# Redesigning an antibody Fv against a (2Fe-2S) ferredoxin domain-containing protein

The target is a (2Fe-2S) ferredoxin domain-containing protein from Myxococcota.

Target sequence: MAAMTERKRFQILVCDGPSCGITHESETLVEHIEGRLDKEAALQGRAECAALTCFGRCDEGPNLMIRELAPGEDGSTEPDFDLLYGVRGLYLGVDQAKVDRVLDSHVAKDEAVEAWVESYE

Starting antibody Fv, numbered sequentially along each chain: VH: QVQLQQSGPELVKPGVSVKISCKASGYDFTRHSIYWVKQRPGQGLEWIGWIRPNTGSTKYNEKFKGKATLTADTSSSTASMQLSSLTSEDSAVYFCARRGFHALDYWGQGTSVTVSS VL: DIVLTQSPASLAVSLGQRATISCRASESLSYKTNSFVNWYQQKPGQPPKLLIYRASKLESGIPARFSGSGSRTDFTLTINPVEADDVATYYCQQNYMGPRTFGSGTKLEIK

The two are predicted to dock like this:
């Protein structure tokens, strides 16, 4: 049983389209996220950040998506956009404090931040 | 089943304010931004702004700052837009629309505002 | 602000024929393999109705005779075959950069 306690792995997608590049907020958020992933035991091995996905939501940004990676899936590359539609992991208008809460809950504990996460059917 | 029901037509004089309501049903109101769009007779569509009901955050098209004020009441699932200091340029049909993942996927029926002197 | 210029402004097409509506953007609306252009149909007295998102994806419940194509600055809505129910004004819309903007509109009529 202990060997079968595989923790979920996540991809963290940060919108970096031209609108987000204008603001510089996405680059700052990516740097912050990567710093925490590299340094904190609760987050190590739990997620990979890919900072190159545009969601078409930049007017509501900065935006962040947490999605579960399949076993062996490379989380450093942008996924097929159509995989994102049904994923319950989109967070809009994030700042550093919101990002931290999402990392602490959704990534570290596998618990979406229910009050903020977008839900699509 | 998703429905946005807007308040009725307004006929008002210049200089007053009007408040248009947009009541949502059939989905979790707190999970989608509400966009507001203006359409003048024979003209195209103009984005006014959006509100995120769960936080109260708003963003306005610069053209409408000072003209439009967006609010949302999560207990009644109602978004509202107040238009202030009305002039004839404000005569239009105003829509609320839900922001889905891809686009504005459900729209209210529209509220006609007529400003006459 | 990104300007979307539609052509033609109006179009008359016989039932059963193809209608083609163009939308040209003042700046590219594409990022990698995705283009952030939507198409809406608006019948008189009604709100707009979403037809196409991300340039070419058909919204649920929309007939397959509607299709979208294009990339970068040039986008097309195609209706084939045109039916009587398609009499409306069609708008492109971008959700890529800056204030959300709409095209000038193309009115479709039946000959």
């Amino acid at each position: 049983m202990a060997a079968m306690t595989e923790r979920k792995r996540f991809q963290i997608l940060v919108c970096d389209g031209p609108s987000c590049g204008i603001t510089h907020e996405s680059e700052t958020l990516v740097e912050h996220i990567e710093g925490r992933l590299d340094k904190e035991a609760a987050l190590q091995g739990r997620a990979e950040c890919a900072a190159l996905t545009c969601f078409g939501r930049c007017d509501e940004g900065p935006n962040l998506m947490i999605r579960e990676l399949a076993p062996g899936e490379d989380g450093s590359t942008e996924p097929d956009f159509d995989l994102l539609y049904g994923v319950r992991g989109l967070y809009l208008g994030v700042d550093q404090a919101k990002v931290d809460r999402v990392l602490d809950s959704h990534v570290a504990k596998d618990e979406a931040v229910e009050a903020w996460v977008e839900s699509y059917e | 089943q998703v429905q946005l029901q807007q308040s009725g037509p307004e006929l008002v004089k210049p200089g007053v304010s009007v408040k248009i309501s947009c009541k949502a049903s059939g989905y979790d109101f707190t999970r989608h931004s509400i966009y507001w769009v203006k359409q003048r007779p024979g003209q195209g569509l103009e984005w006014i702004g959006w509100i995120r009901p769960n936080t109260g955050s708003t963003k306005y098209n610069e053209k409408f700052k000072g003209k439009a004020t967006l609010t949302a009441d999560t207990s009644s699932s109602t978004a509202s837009m107040q238009l202030s200091s009305l002039t004839s340029e404000d005569s239009a049909v105003y829509f609320c629309a839900r922001r889905g993942f891809h686009a504005l996927d459900y729209w209210g029926q529209g509220t006609s505002v007529t400003v006459s002197s | 602000d990104i300007v979307l210029t539609q052509s033609p402004a109006s179009l008359a097409v016989s039932l059963g024929q193809r209608a083609t509506i163009s939308c040209r953007a003042s700046e590219s609306l594409s990022y990698k393999t995705n283009s952030f252009v939507n198409w809406y149909q608006q019948k008189p007295g009604q709100p707009p109705k979403l037809l196409i998102y991300r340039a070419s994806k058909l919204e649920s419940g929309i007939p397959a005779r509607f299709s979208g194509s294009g990339s970068r600055t040039d986008f097309t809505l195609t209706i084939n075959p045109v039916e009587a129910d398609d009499v409306a004004t069609y708008y492109c819309q971008q959700n890529y950069m800056g204030p959300r903007t709409f095209g000038s509109g193309t009115k479709l009529e039946i000959k």

Every structure, contact and binding effect described here was computed, and none has been measured.

## Heavy R52V

This variant, with a change in CDR-H2, was predicted to destabilize the complex by a wide margin, so the parent sequence stayed as it was. Heavy Arg52 had formed a salt bridge with target Glu60, hydrogen-bonded to that residue's backbone and packed against target Leu92. Val52 could not be placed with confidence. The likely reason is that valine has neither the charge nor the polarity to replace the pairing with the acid.

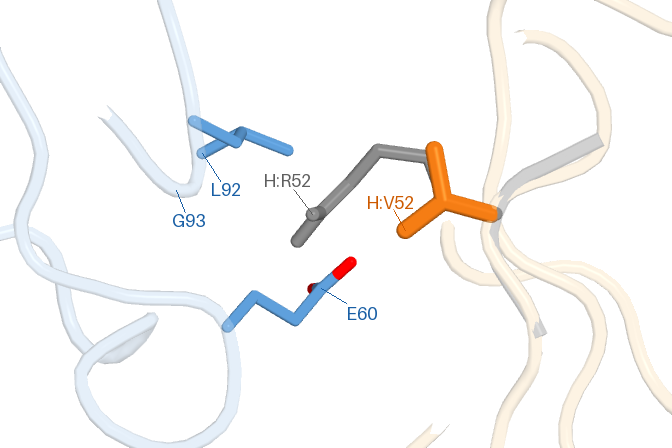
Heavy R52V laid onto the earlier design's pose, with the old side chain in gray, the new one in orange and target residues Glu60, Leu92 and Gly93 in blue. The close-ups each come from a single predicted structure, whose polar contacts are dashed; the discussion ignores those that don't recur across predictions.

## Light Y31L + light N95H

With one change in CDR-L1 and one in CDR-L3, this variant scored level with the parent sequence in the prediction, and neither change was kept. Light Tyr31 had hydrogen-bonded to target Asp16 and packed on Asp16 and Gly17, whereas Leu31 held no lasting contact. His95 kept the hydrogen bond that Asn95 had made to the backbone of target Gly56, and added packing there. A loss at one position may have been offset by a gain at the other, but the pair was not separated.

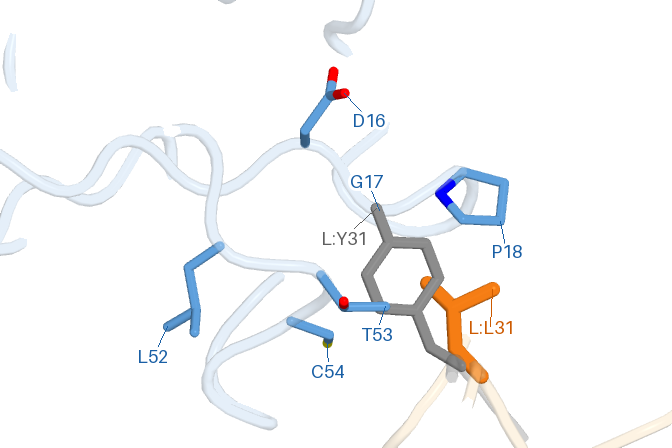
Light Y31L, shown with target residues Asp16, Gly17, Pro18, Leu52, Thr53 and Cys54.

## Heavy S33R

The prediction put this CDR-H1 variant far behind the parent sequence, which was retained. Heavy Ser33 had hydrogen-bonded to target Glu60, and Arg33 had no confident placement. An arginine might have been expected to suit an acidic neighbor, so charge alone does not account for the result. Its much greater size is the more probable problem.

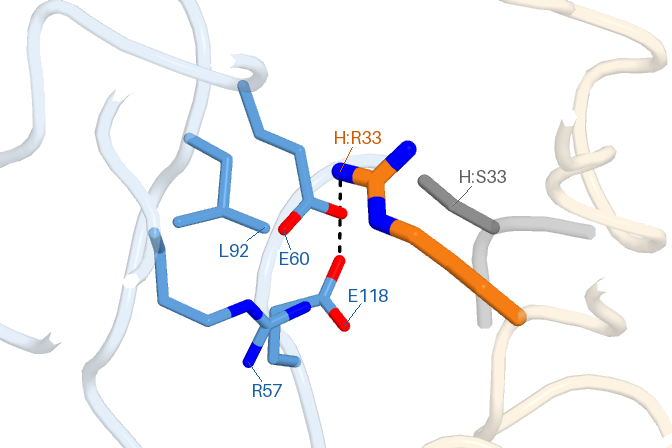
Heavy S33R, shown with target residues Arg57, Glu60, Leu92 and Glu118.

## Light N95R

This CDR-L3 change also came out far behind in the prediction and was dropped. Light Asn95 had hydrogen-bonded to the backbone of target Gly56, in a loop. The model gave no reliable position for Arg95. A long, charged side chain probably fits poorly where a compact polar one had sat, particularly with target Arg57 next in sequence.

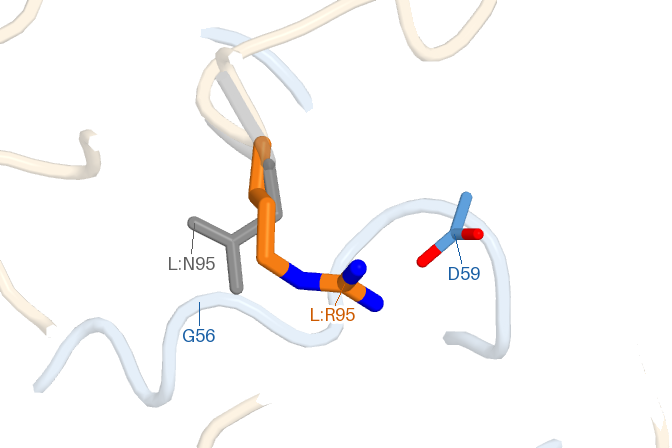
Light N95R laid onto the earlier design's pose, shown with target residues Gly56 and Asp59.

## Heavy R99S

Here the variant came out plainly ahead in the prediction, and Ser99, in CDR-H3, was carried forward into the parent sequence. Heavy Arg99 had hydrogen-bonded to the backbone of target Gly56 and packed on target Arg57, placing two positive charges close together. Ser99 hydrogen-bonded to Arg57 instead. Relief of that repulsion is a reasonable explanation. Nearby, light Arg100 gained a salt bridge with target Glu60 but moved close to Arg57, while light Tyr31 lost its hydrogen bond to Asp16.

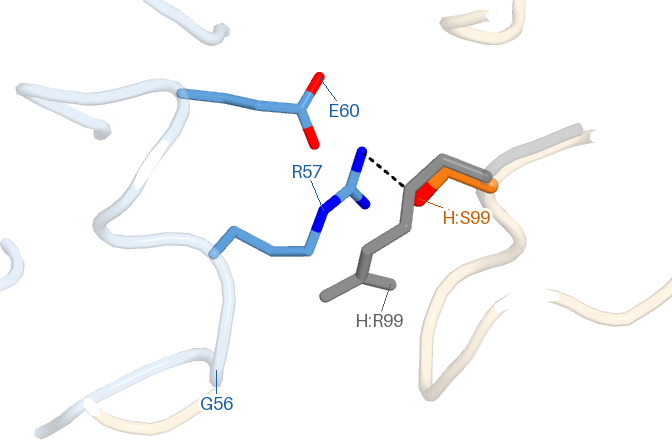
Heavy R99S, shown with target residues Gly56, Arg57 and Glu60.

## Heavy S33Y

This variant scored far below the parent sequence in the prediction, and Ser33 stayed. The serine's hydrogen bond to target Glu60, on a helix, was again the contact at stake, and Tyr33 could not be placed confidently. Tyrosine also carries a hydroxyl, so bulk rather than lost polarity seems the likelier cause.

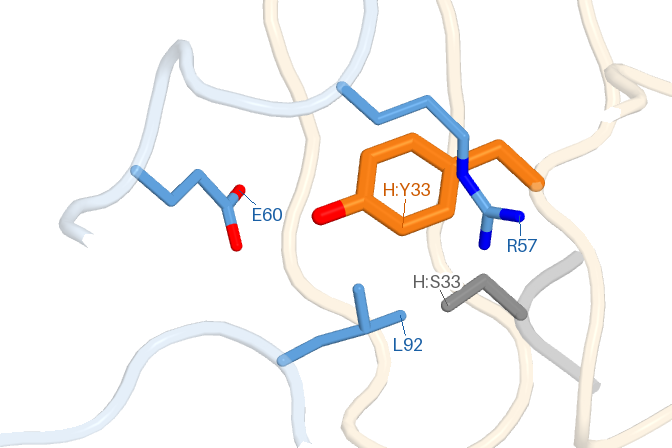
Heavy S33Y, shown with target residues Arg57, Glu60 and Leu92.

## Heavy H102V

The CDR-H3 change was predicted to stabilize the complex clearly, and Val102 joined the parent sequence. Heavy His102 had made only glancing contact with target Phe81 and Tyr85, while Val102 packed on Phe81. A nonpolar side chain probably suits this aromatic surface better than histidine does. The gain came even though neighboring heavy Phe101 no longer packed on target Met65.

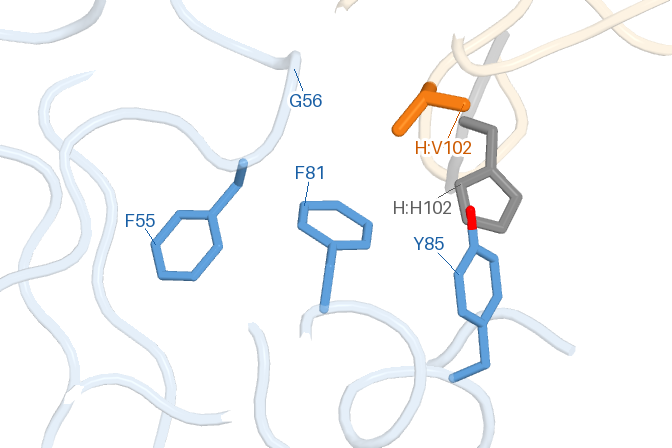
Heavy H102V, shown with target residues Phe55, Gly56, Phe81 and Tyr85.

## Heavy R52Y

This variant was predicted to destabilize the complex severely, and Arg52 was retained. Tyr52 kept the packing on target Leu92 and hydrogen-bonded to the backbone of target Trp116, but the salt bridge and hydrogen bond to Glu60 were gone. New contacts from heavy Arg31 and His32 to target Ser119, and from Phe101 to Met65, did not make up for this. The missing positive charge beside Glu60 is the probable reason.

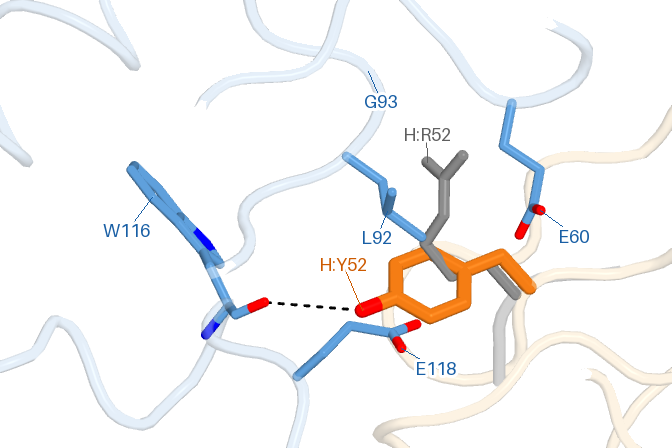
Heavy R52Y, shown with target residues Glu60, Leu92, Gly93, Trp116 and Glu118.

## Heavy N54R + heavy G100V

Together, these changes in CDR-H2 and CDR-H3 left the variant far below the parent sequence in the prediction, and both were discarded. Heavy Asn54 had hydrogen-bonded to the backbone of target Ala115, and heavy Gly100 had used its own backbone to hydrogen-bond to target Arg57. Neither replacement was placed with confidence. Because the changes were made together, the loss cannot be assigned to either one.

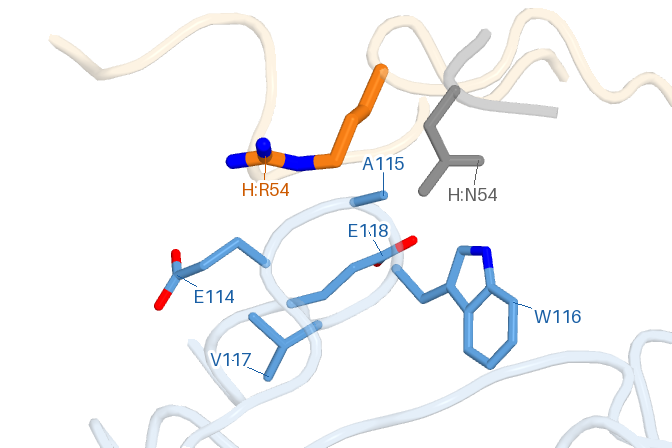
Heavy N54R, shown with target residues Glu114, Ala115, Trp116, Val117 and Glu118.

## Heavy F101Y

The prediction placed this variant far behind, so Phe101 remained in CDR-H3. Heavy Phe101 had packed against target Phe81, Leu84, Tyr85, Leu90 and Tyr120. Tyr101 kept all of these except Leu84, and heavy Ser99 regained a hydrogen bond to Arg57. So small a shift in contacts does not obviously explain so large a penalty, though an added hydroxyl may be costly in mostly nonpolar surroundings.

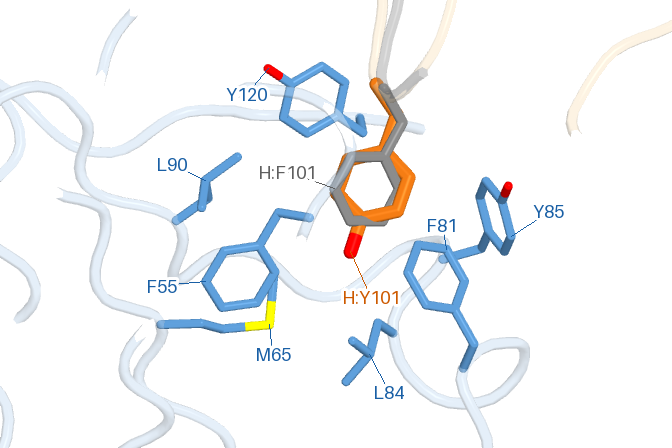
Heavy F101Y, shown with target residues Phe55, Met65, Phe81, Leu84, Tyr85, Leu90 and Tyr120.

## Light R100S

This CDR-L3 variant was predicted to destabilize the complex strongly and was not adopted. Light Arg100 had bridged target Asp59 and Glu60, despite sitting near the like charge of Arg57. Ser100 made no lasting contact. Heavy Lys59 picked up a salt bridge with Asp59, yet that did not rescue the variant. Losing a positive charge facing two acids is the likely cause.

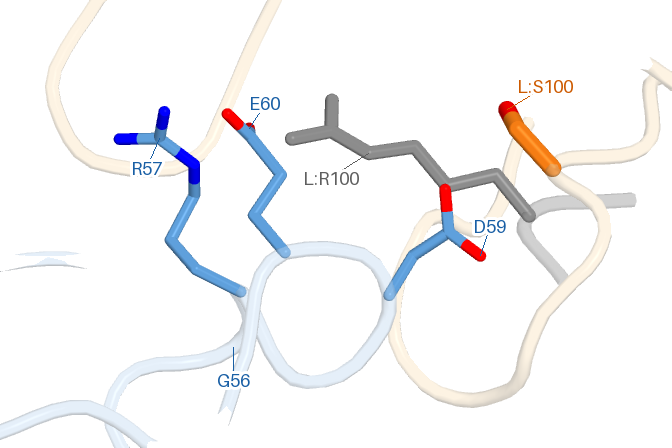
Light R100S, shown with target residues Gly56, Arg57, Asp59 and Glu60.

## Heavy N54W

In the prediction, this variant scored far below the parent sequence, and Asn54 was kept. The asparagine's hydrogen bond to the backbone of target Ala115 disappeared, and Trp54 only grazed Leu92, Ala115, Trp116 and Glu118. Several contacts appeared elsewhere, including heavy Phe101 on Met65 and light Tyr53 on Tyr85, without compensating. Tryptophan is probably too bulky to settle here.

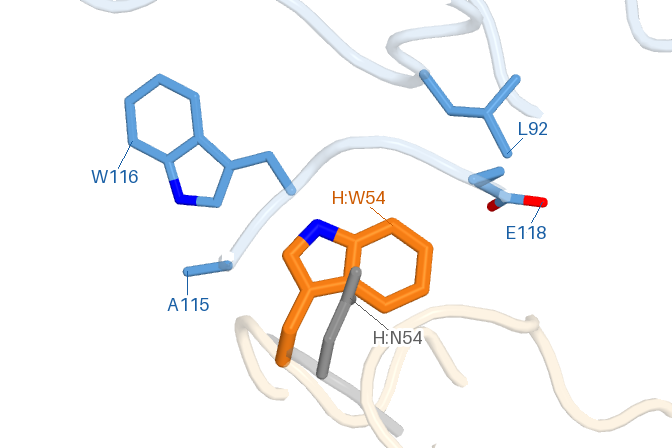
Heavy N54W, shown with target residues Leu92, Ala115, Trp116 and Glu118.

## Heavy Y35D

This CDR-H1 change came out far behind in the prediction and went no further. Heavy Tyr35 had hydrogen-bonded to target Asp59 and Glu60 while packing on Glu60. Asp35 found no confident position. The simplest inference is repulsion, since the change set a third acid beside two already on the target.

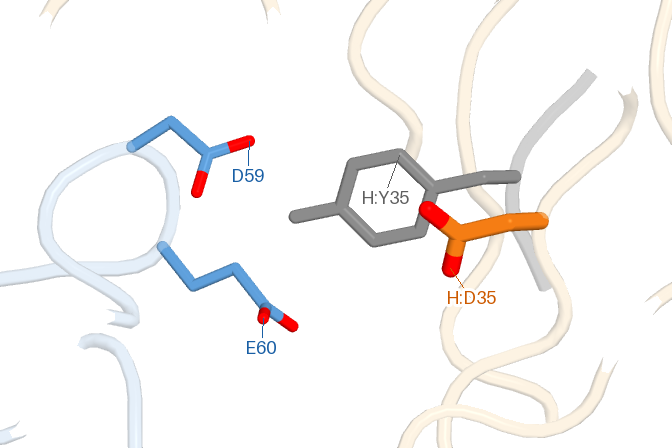
Heavy Y35D, shown with target residues Asp59 and Glu60.

## Light F36N + light Y53E

This pair, one change in CDR-L1 and one in the framework, was predicted to stabilize the complex by a clear margin, and both became part of the parent sequence. Light Phe36 had packed on target Cys54, Phe55, Gly56 and Phe81. Asn36 kept only the Phe55 packing but hydrogen-bonded to the backbone of Cys54. Tyr53 had scarcely met target Tyr85, whereas Glu53 packed on it and hydrogen-bonded to it. These new polar contacts may have helped, but how much each change contributed is unknown. Elsewhere, heavy Arg31 lost a salt bridge with Glu114, and heavy Phe101 regained Met65.

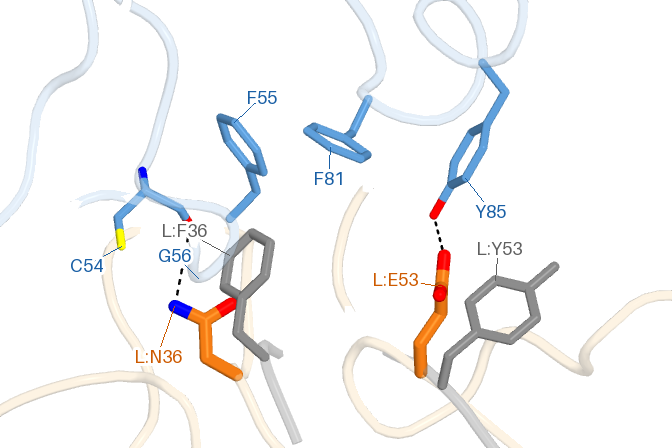
Light F36N and Y53E, shown with target residues Cys54, Phe55, Gly56, Phe81 and Tyr85.

## Heavy S57A + light Y96L

The variant was predicted to bind about as well as the parent sequence, which was left unaltered. Heavy residue 57, in CDR-H2, had no lasting target contact as serine or as alanine. In CDR-L3, light Tyr96 had packed on target Pro18, and Leu96 packed on both Pro18 and Cys54. One nonpolar contact surface apparently substituted for another, although light Asn36 lost its packing on Phe55.

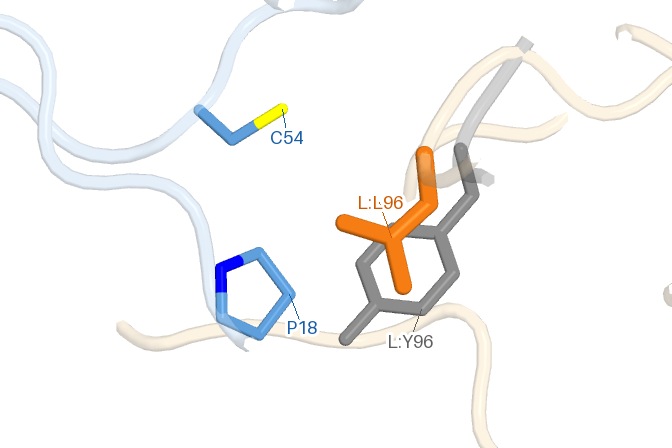
Light Y96L, shown with target residues Pro18 and Cys54.

## Light N95S

This variant drew level with the parent sequence in the prediction, and Asn95 stayed. Both Asn95 and Ser95 packed on target Gly56, as might be expected of two small polar side chains. Around them, heavy Arg31 regained its salt bridge with Glu114 and heavy Asn54 its hydrogen bond to the backbone of Ala115, while light Met97 lost its packing on Pro18.

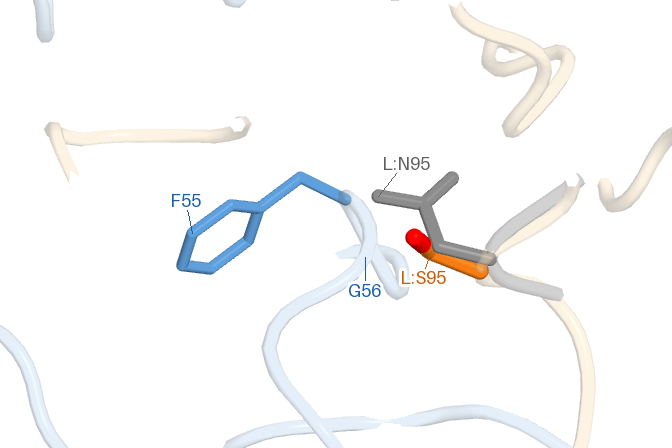
Light N95S, shown with target residues Phe55 and Gly56.

## Heavy R31Y

This CDR-H1 variant came out behind in the prediction, by a plain rather than a large margin, and Arg31 was retained. Heavy Arg31 had hydrogen-bonded to the backbones of target Glu114 and Ala115, and its own backbone had hydrogen-bonded to Tyr120. Tyr31 instead hydrogen-bonded to target Arg88 and packed on Ser119. Giving up a positive charge near Glu114 may explain the deficit.

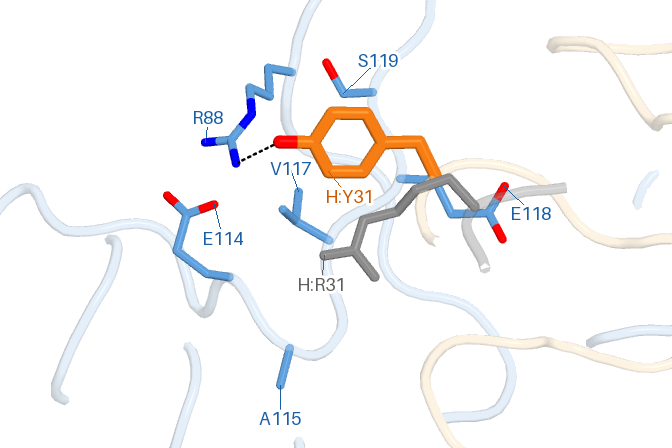
Heavy R31Y, shown with target residues Arg88, Glu114, Ala115, Val117, Glu118 and Ser119.

## The best design

The best design carried heavy R99S + H102V and light F36N + Y53E, and was predicted to bind far better than the starting Fv.

Best design: VH: QVQLQQSGPELVKPGVSVKISCKASGYDFTRHSIYWVKQRPGQGLEWIGWIRPNTGSTKYNEKFKGKATLTADTSSSTASMQLSSLTSEDSAVYFCARSGFVALDYWGQGTSVTVSS VL: DIVLTQSPASLAVSLGQRATISCRASESLSYKTNSNVNWYQQKPGQPPKLLIERASKLESGIPARFSGSGSRTDFTLTINPVEADDVATYYCQQNYMGPRTFGSGTKLEIK

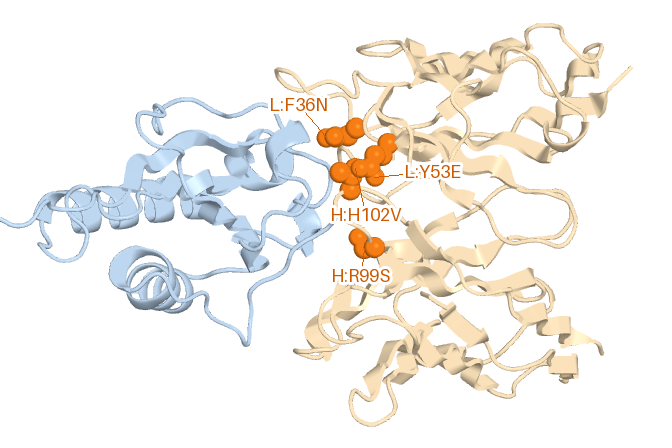
The whole final complex, with the target in pale blue, the binder in pale orange and the side chains that differ from the start as orange spheres.

## What this target wants from a binder

The predictions favor positive charge facing the target's acidic helix residues, Asp59 and Glu60. Heavy Arg52 and light Arg100 filled that role, and every neutral replacement tried was heavily penalized. Beside them, heavy position 33 favored a small serine over arginine or tyrosine, and heavy position 35 favored tyrosine over an acid.

The nonpolar patch around target Phe81, Leu84, Tyr85 and Leu90 favors heavy Phe101, without an added hydroxyl, and valine rather than histidine at heavy 102. Near target Arg57, serine at heavy 99 was preferred to arginine. Positive charge is not excluded from that area, however, since light Arg100 also lies close to Arg57 and was still needed.

At the 114–120 loop, the predictions favor arginine over tyrosine at heavy 31 and asparagine over tryptophan at heavy 54. Arginine at heavy 54 and valine at heavy 100 failed only as a pair, so neither is settled. Asparagine at light 36 and glutamate at light 53 are likewise supported only together.

Light position 95 seems tolerant of compact polar residues but not of arginine; histidine there was tried only alongside light Y31L. Light position 96 appears to accept tyrosine or leucine against Pro18, though leucine was tested only with heavy S57A. The main things to avoid are bulk at heavy 33 and 54, acid beside Asp59 and Glu60, and loss of the arginines that face them.